A histidine, with an aspartate one helical turn before it and an asparagine one turn after, sits in the site we are studying. It belongs to our target, a DUF3841 domain-containing protein from Hyphomicrobiales, and its partner is an 81-residue minibinder. Every structure and binding outcome here is a model's prediction, and none is measured.

Target sequence: MRLWTIQTKAAWDDLNKQGTLRATRQHQSEDWPDAYEWITGQLTKRIGPPPHKDAAPLWGWAQYAGEDKKRPDIRRLRHYWSPGVHVMIECDLPDSDVMLSDYDAWHIALNHSYLELTAEELESYLADRQRYDRQPTQERLDDLRQRYYRSWERIIDMHELTEPDWHPMQKKSVQACFWELKLTDVKSAKQFSAKARQA

Starting binder: MSEETRELMRRILEILAEAINNTDDLEDRVRLHKVFQKAKRVFYTGGDEEQIKKVVREARKVMREIVEDIEEFEEVADKLL

Folding the sequences together gives this model.
Amino acid sequence: MRLWTIQTKAAWDDLNKQGTLRATRQHQSEDWPDAYEWITGQLTKRIGPPPHKDAAPLWGWAQYAGEDKKRPDIRRLRHYWSPGVHVMIECDLPDSDVMLSDYDAWHIALNHSYLELTAEELESYLADRQRYDRQPTQERLDDLRQRYYRSWERIIDMHELTEPDWHPMQKKSVQACFWELKLTDVKSAKQFSAKARQA
Amino acid sequence: MSEETRELMRRILEILAEAINNTDDLEDRVRLHKVFQKAKRVFYTGGDEEQIKKVVREARKVMREIVEDIEEFEEVADKLL
């Protein structure tokens, strides 16, 4: 699978020195599994165990703004990167090493939202949540939590996101999660400088 | 929520979904998604007039900044505000 990943200059230098790039967790989770901890668990479940105890996913682009095998427009992305030199890395990884993530759906999870397939599902979930809030029990809280996290699996099982009136279907971007990048998988690399975003 | 207000909010949701479909800038697309999810929540919980006006004003701000042709959105929003 052809991917583009943006890494810091330091991460690129490490890849060249060590022959392999792996990420480690730099950020603690919130009080319960946040979206990043959840997707790390999904990567383990779907493609295999992490290479080490504190492993975090690496991220790349498989499809950008509705086009596959297209280099992301780094001019539109520069405002999201830490200041300094970065490297756009074009690479090929085995399909079995990569878990695909729908960009729009992923940002629904980052915004702490239920990810419904249909308007009817959302209405049902919100009605149950409202009813359960009036008469809470542990079983009802567990039911809502299970449905909430199960709904996020559609970020990965994105073929289920087919209802056009409630899920935008055009110009979708698809990210990739993977455990490691080998230097031998690299096809090209291009440096760019990122500037601090003005407040 | 009155039936008229419900129809207007349904139209707001449709316009927001179309705006997302036509937006390829990822930062802008995420901003549209945030107001779209808030509007969905207000719509399906049967939000009161204050909740509806708040989300419609928020959506209008985002639409004005991102989308070039918002004449229908403005017309529908004006009826809700």
């Amino acid at each position: 699978m052809r991917l583009w990943t943006i890494q810091t200059k330091a991460a690129w230098d490490d890849l060249n020195k060590q022959g392999t790039l792996r990420a480690t967790r730099q950020h603690q989770s919130e009080d319960w599994p946040d979206a990043y901890e959840w997707i790390t668990g999904q990567l383990t479940k779907r493609i295999g165990p992490p290479p080490h105890k504190d492993a975090a996913p690496l991220w790349g682009w498989a499809q950008y703004a509705g086009e596959d095998k297209k280099r992301p427009d780094i001019r539109r992305l520069r405002h999201y990167w830490s200041p300094g030199v970065h490297v756009m890395i074009e690479c090929d990884l085995p399909d079995s090493d990569v878990m695909l993530s729908d960009y729009d759906a992923w940002h629904i999870a980052l915004n702490h939202s239920y990810l419904e397939l249909t308007a009817e599902e959302l209405e049902s979930y919100l009605a149950d949540r409202q009813r359960y809030d009036r008469q809470p029990t542990q079983e009802r809280l567990d039911d809502l939590r299970q449905r909430y996290y199960r709904s996020w699996e559609r970020i990965i099982d994105m073929h289920e996101l087919t209802e056009p009136d409630w899920h935008p279907m055009q110009k979708k971007s698809v990210q990739a999660c993977f455990w490691e990048l080998k230097l031998t998988d690299v096809k090209s690399a291009k440096q760019f400088s990122a500037k601090a975003r003005q407040a | 929520m009155s039936e008229e207000t419900r129809e207007l909010m349904r139209r707001i949701l449709e316009i927001l979904a179309e705006a997302i479909n036509n937006t390829d800038d990822l930062e802008d697309r995420v901003r549209l998604h945030k107001v779209f999810q808030k509007a969905k929540r207000v719509f399906y919980t049967g939000g009161d007039e204050e909740q509806i006006k708040k989300v419609v004003r928020e959506a209008r701000k985002v639409m004005r900044e991102i989308v070039e042709d918002i004449e229908e959105f403005e017309e529908v929003a004006d009826k809700l505000l």

Each round makes substitutions in the reference, the best binder so far.

What happens with R29M, in the binder's second helix? It ranks far worse, and the starting design remains the reference. The arginine forms a salt bridge with target D104 and a hydrogen bond to the backbone of target Q170. Methionine's uncharged side chain can replace neither, which may explain why the variant cannot be placed reliably.

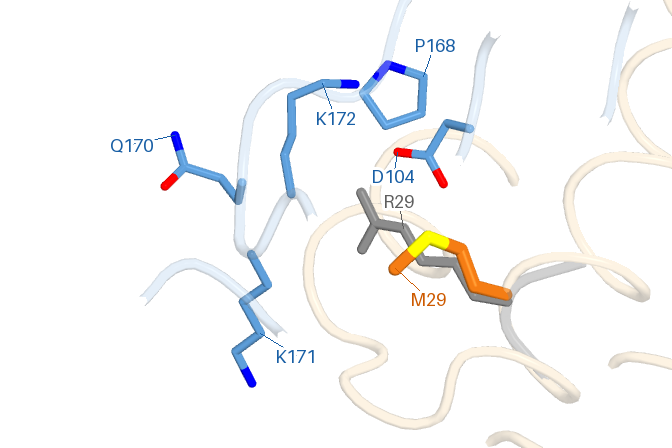
R29M laid onto the earlier pose near target D104 and Q170, with the old side chain gray, the new one orange and target residues blue. The close-ups each come from a single predicted structure, whose polar contacts are dashed; the description keeps to bonds found in a majority of the models.

How do L13E and H33V fare together? The pair scores above the reference and replaces it. In the first helix, L13 only grazes target W166, and glutamate makes no lasting contact. In the second, H33 hydrogen-bonds to target D104, whereas valine rests against target D104 and I108, a plausible fit for a small hydrophobe. Binder R41 also gains a salt bridge with target E116. Neither substitution can claim the credit alone.

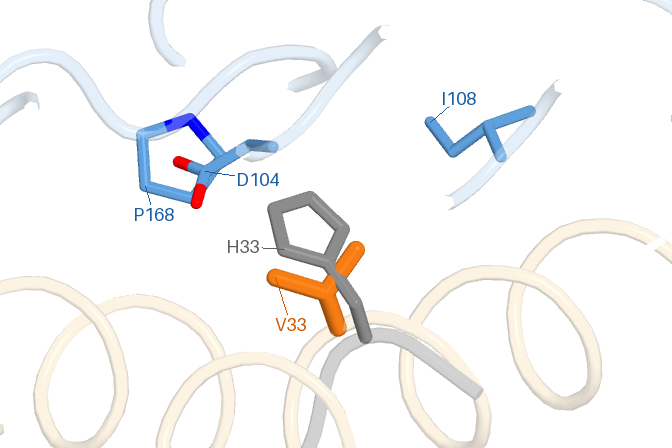
H33V beside target D104, I108 and P168.

And if we combine I20T with E27Y? The effect is predicted to be neutral, so neither is kept. Threonine touches target P168 in the first helix's position 20, as isoleucine does. In the second helix, tyrosine gives up glutamate's contacts with target Y80 and its salt bridge with target R197, leaning on target H79 instead. Gains and losses may cancel.

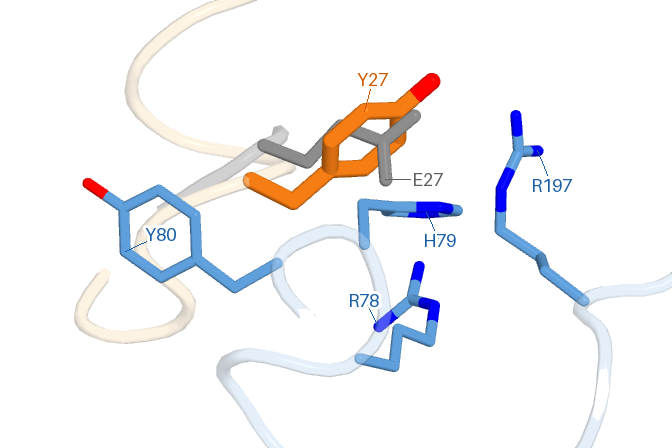
E27Y near target H79, Y80 and R197.

What about D24Y, in the loop between these helices? It is predicted to bind far better and becomes the reference. Aspartate's salt bridge with target K171 gives way to a tyrosine that both lies against target R76 and hydrogen-bonds to it. The pose shifts: binder D25 pairs with target R197, binder L26 reaches target W32 and H107, and binder N21 lets go. The benefit probably reflects this whole rearrangement.

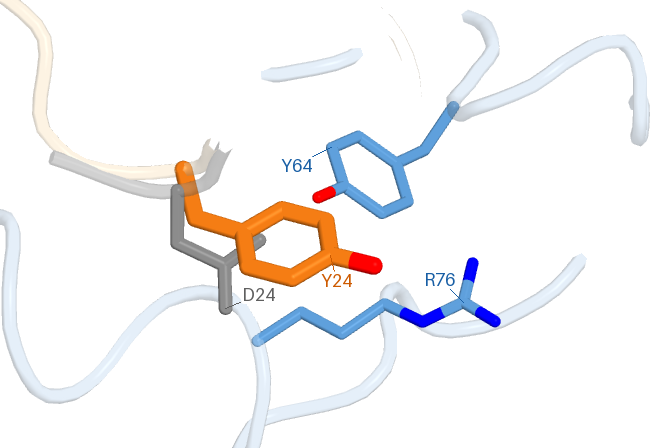
D24Y near target Y64 and R76, with the old binder laid onto the new pose.

Where does N21E, in the first helix, leave us? Predicted affinity is far lower, and we discard it. Asparagine now has no consistent partner, while glutamate touches target Q170. But the pose moves, and the binder loses Y24's hydrogen bond, D25's salt bridge and L26's contact with target W32. The new contact seems to cost more than it brings.

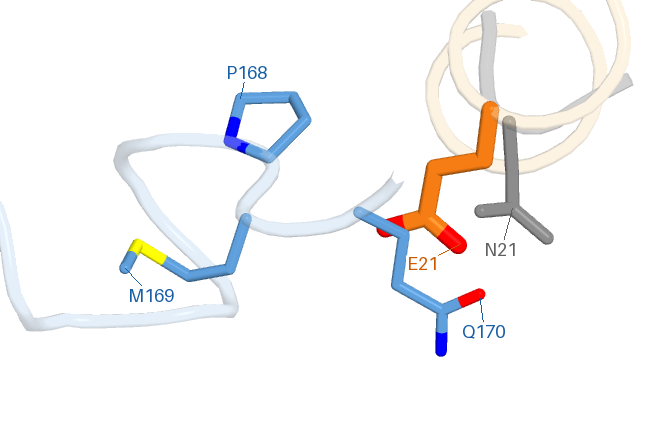
N21E near target P168, M169 and Q170, with the old binder laid onto the new pose.

What does R41N do, further along the second helix? It scores far below the reference. Arginine hydrogen-bonds to target S113 and the backbone of Y114, pairs with the target's E116 and lies along its L122. Asparagine only brushes L122, and the pose shifts. It presumably lacks the reach and charge this target loop calls for.

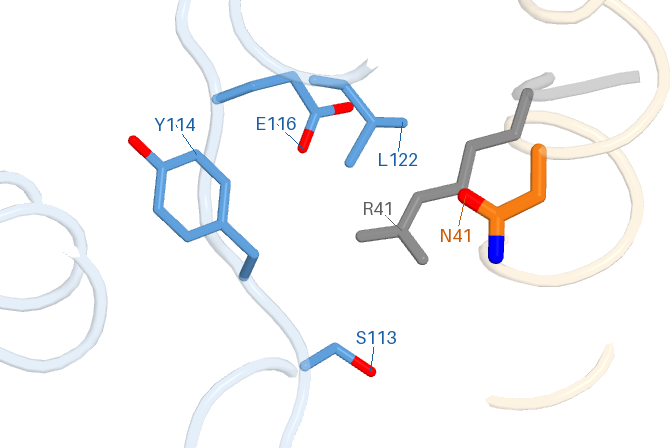
R41N beside target S113, Y114, E116 and L122.

Suppose we make I20L and L26F at once? The combination is predicted to be strongly deleterious and is dropped. Leucine at 20 loses target P168 and scarcely meets D104. In the second helix, phenylalanine keeps L26's target neighbours W32, Y103, H107 and L110 and adds Y80, yet binder R29 loses its hydrogen bond to target H107. Crowding is possible, but we cannot separate the two substitutions.

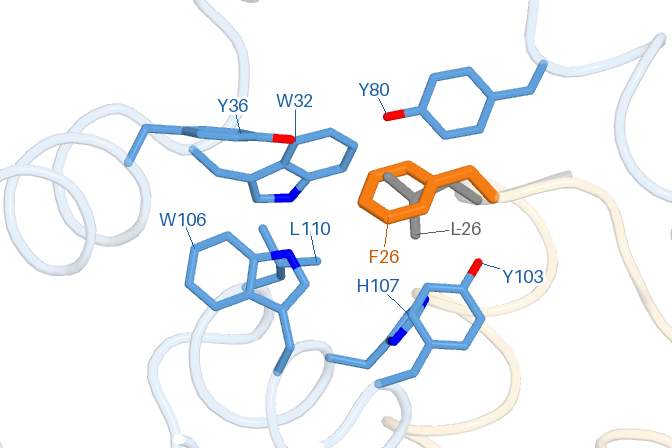
L26F among target W32, Y80, Y103, H107 and L110.

How does K34G, in the second helix, compare? It ranks better and is carried forward as the reference. Lysine rests against target N111, which glycine hardly reaches. Glycine usually destabilizes helices, and the contacts do not explain this gain.

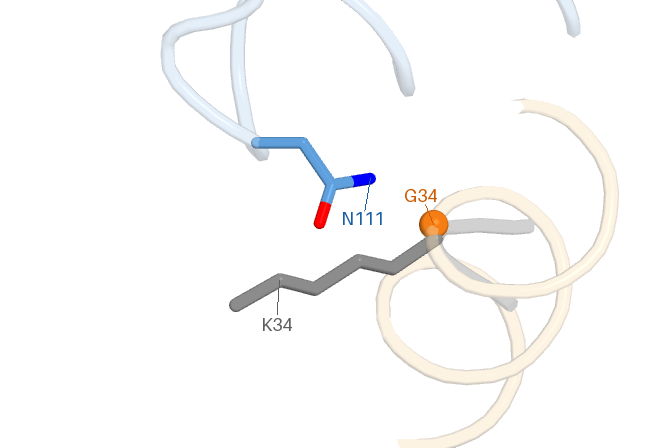
K34G next to target N111.

What follows from R41H? The variant is predicted to bind far worse, so arginine stays. Histidine keeps the contact with target L122 but loses the bonds to target S113, Y114 and E116, and binder Q37 loses its own bond to E116. As with asparagine, a shorter and mostly uncharged side chain seems unable to hold this polar network.

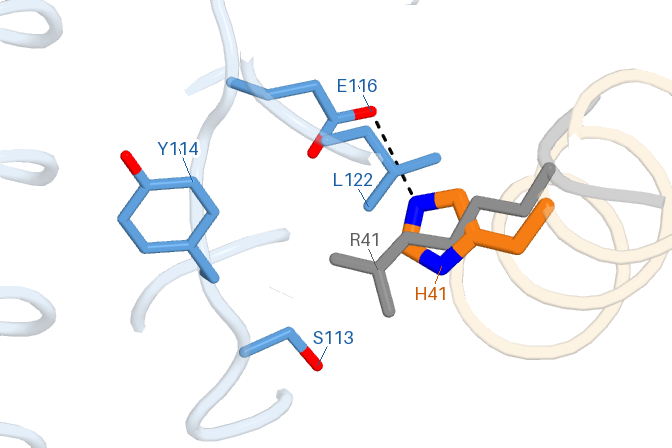
R41H beside target S113, Y114, E116 and L122.

What would you expect of V33F? It scores level with the reference and is not adopted. In the current pose valine touches target H107, and phenylalanine extends to target D104 and I108 as well. Meanwhile binder V30 loses H107 and binder Q37 loses its bond to target E116, perhaps offsetting the extra packing.

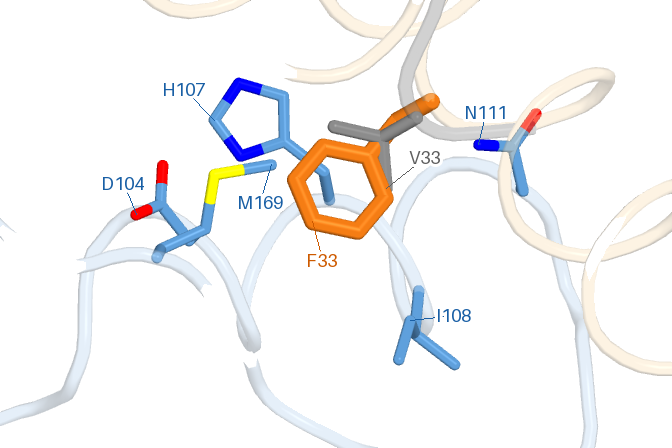
V33F near target D104, H107 and I108.

How does the binder respond to R29A? Predicted affinity is lower, and the reference stands. Arginine now lies along target Y103 and H107, hydrogen-bonds to H107 and keeps its salt bridge with D104. Alanine only touches H107, and binder L26 slips off both rings. As with methionine, the missing charge and hydrogen bonding are likely causes.

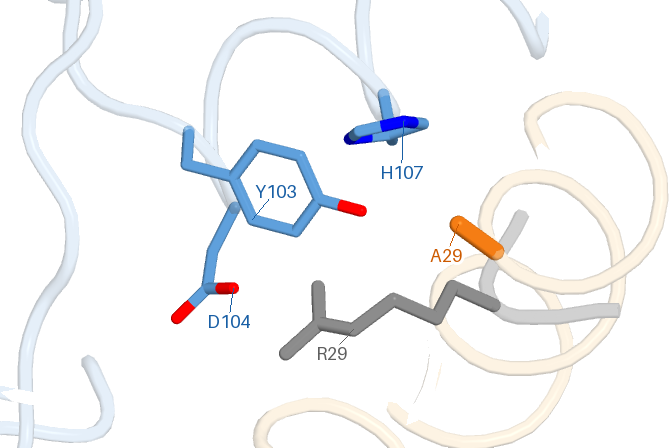
R29A beside target Y103, D104 and H107.

Now what if V33F comes with G46R? The pair ranks about the same as the reference, which is retained. Phenylalanine again spans target D104, H107 and I108. Position 46, in a binder loop, has no regular target partner as glycine or arginine. Since V33F alone is also predicted to be neutral, G46R appears to add little.

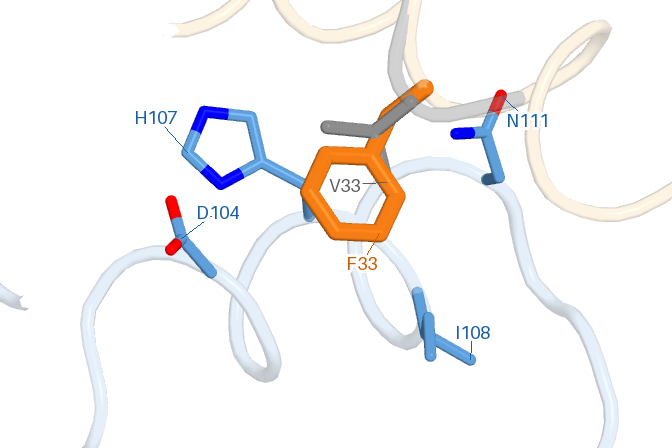
V33F near target D104, H107, I108 and N111.

What comes of R29W with G34T? Together they rank far worse and are set aside. Tryptophan cannot reproduce arginine's salt bridge with target D104, and threonine adds bulk where glycine skims target N111. The model finds no dependable pose. The earlier results make position 29 the suspect, though threonine may contribute.

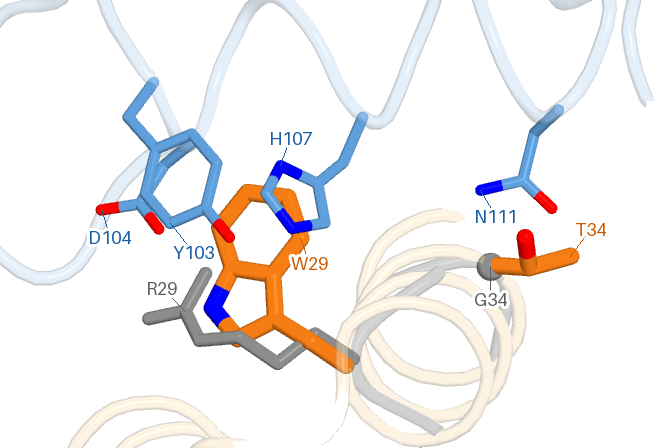
R29W and G34T laid onto the earlier pose near target Y103, D104, H107 and N111.

How about K40W, in the second helix? It is predicted to be strongly deleterious, so lysine remains. That lysine hydrogen-bonds to the backbone of target D165 and lies against target D165 and W166. The variant's placement is uncertain; a rigid, bulky ring may not fit where a flexible chain with a charged tip does.

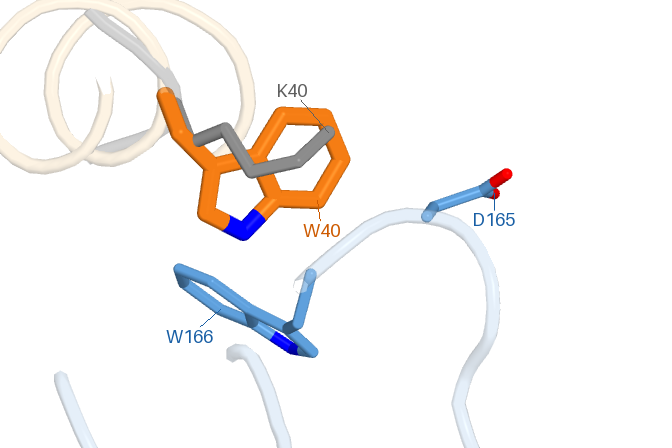
K40W laid onto the earlier pose near target D165 and W166.

Where do R29F and V33S rank together? Far below the reference, and neither is kept. Phenylalanine removes the charge facing target D104, while serine puts a small polar group where valine meets target H107. No trustworthy pose emerges. This fits the other replacements of R29, but serine's share is unknown.

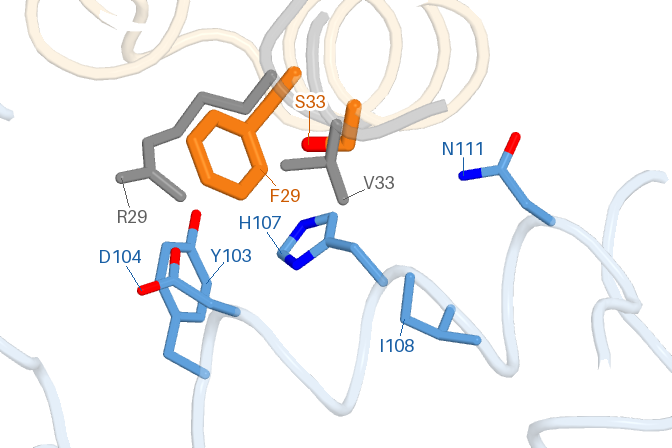
R29F and V33S near target Y103, D104, H107 and I108.

What happens when Y24D restores the original loop residue? The design is predicted to bind far worse, and tyrosine stays. The grip on target R76 disappears, and aspartate returns to target K171. The pose shifts back, with binder N21 re-engaging while D25 loses target R197 and L26 loses target W32 and H107. This supports the inference that tyrosine helps select the favored pose.

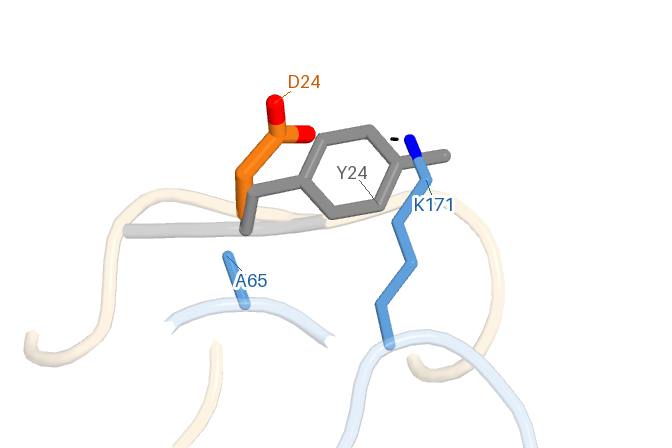
Y24D near target A65 and K171, with the old binder laid onto the new pose.

The best design carries L13E, D24Y, H33V and K34G. It ranks far better than the start, and its interface is predicted with confidence.

Final binder: MSEETRELMRRIEEILAEAINNTYDLEDRVRLVGVFQKAKRVFYTGGDEEQIKKVVREARKVMREIVEDIEEFEEVADKLL

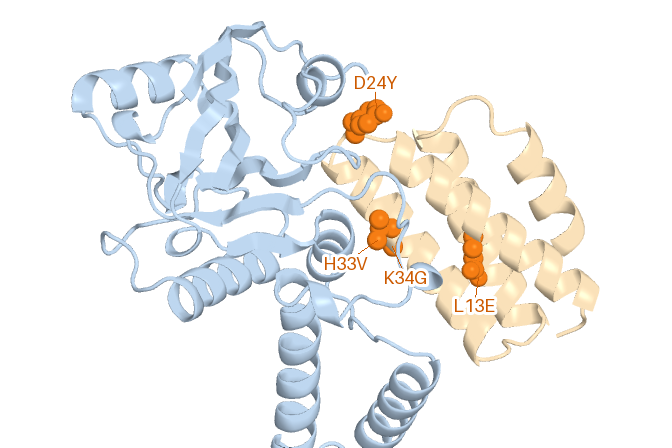
The final complex, with the target pale blue, the binder pale orange and side chains that differ from the start as orange spheres.

So what does this target want? The predictions favor a binder that presents one loop and the helix after it. In the loop, they favor tyrosine at 24 against target R76, with an acid at 25 near target R197. Along the helix, leucine at 26 sits in the target's aromatic-rich pocket, arginine at 29 engages target D104 and H107, and valine or phenylalanine serves at 33, with glycine preferred to lysine at 34. Further on, lysine at 40 meets target D165 and W166, while glutamine at 37 and arginine at 41 bond to the target loop from S113 to E116.

The predictions argue against uncharged residues at 29, shorter side chains at 41, tryptophan at 40, and acids at 21 or 24. They also give little reason to add bulk merely for extra contacts, especially where it disturbs these long, positively charged anchors.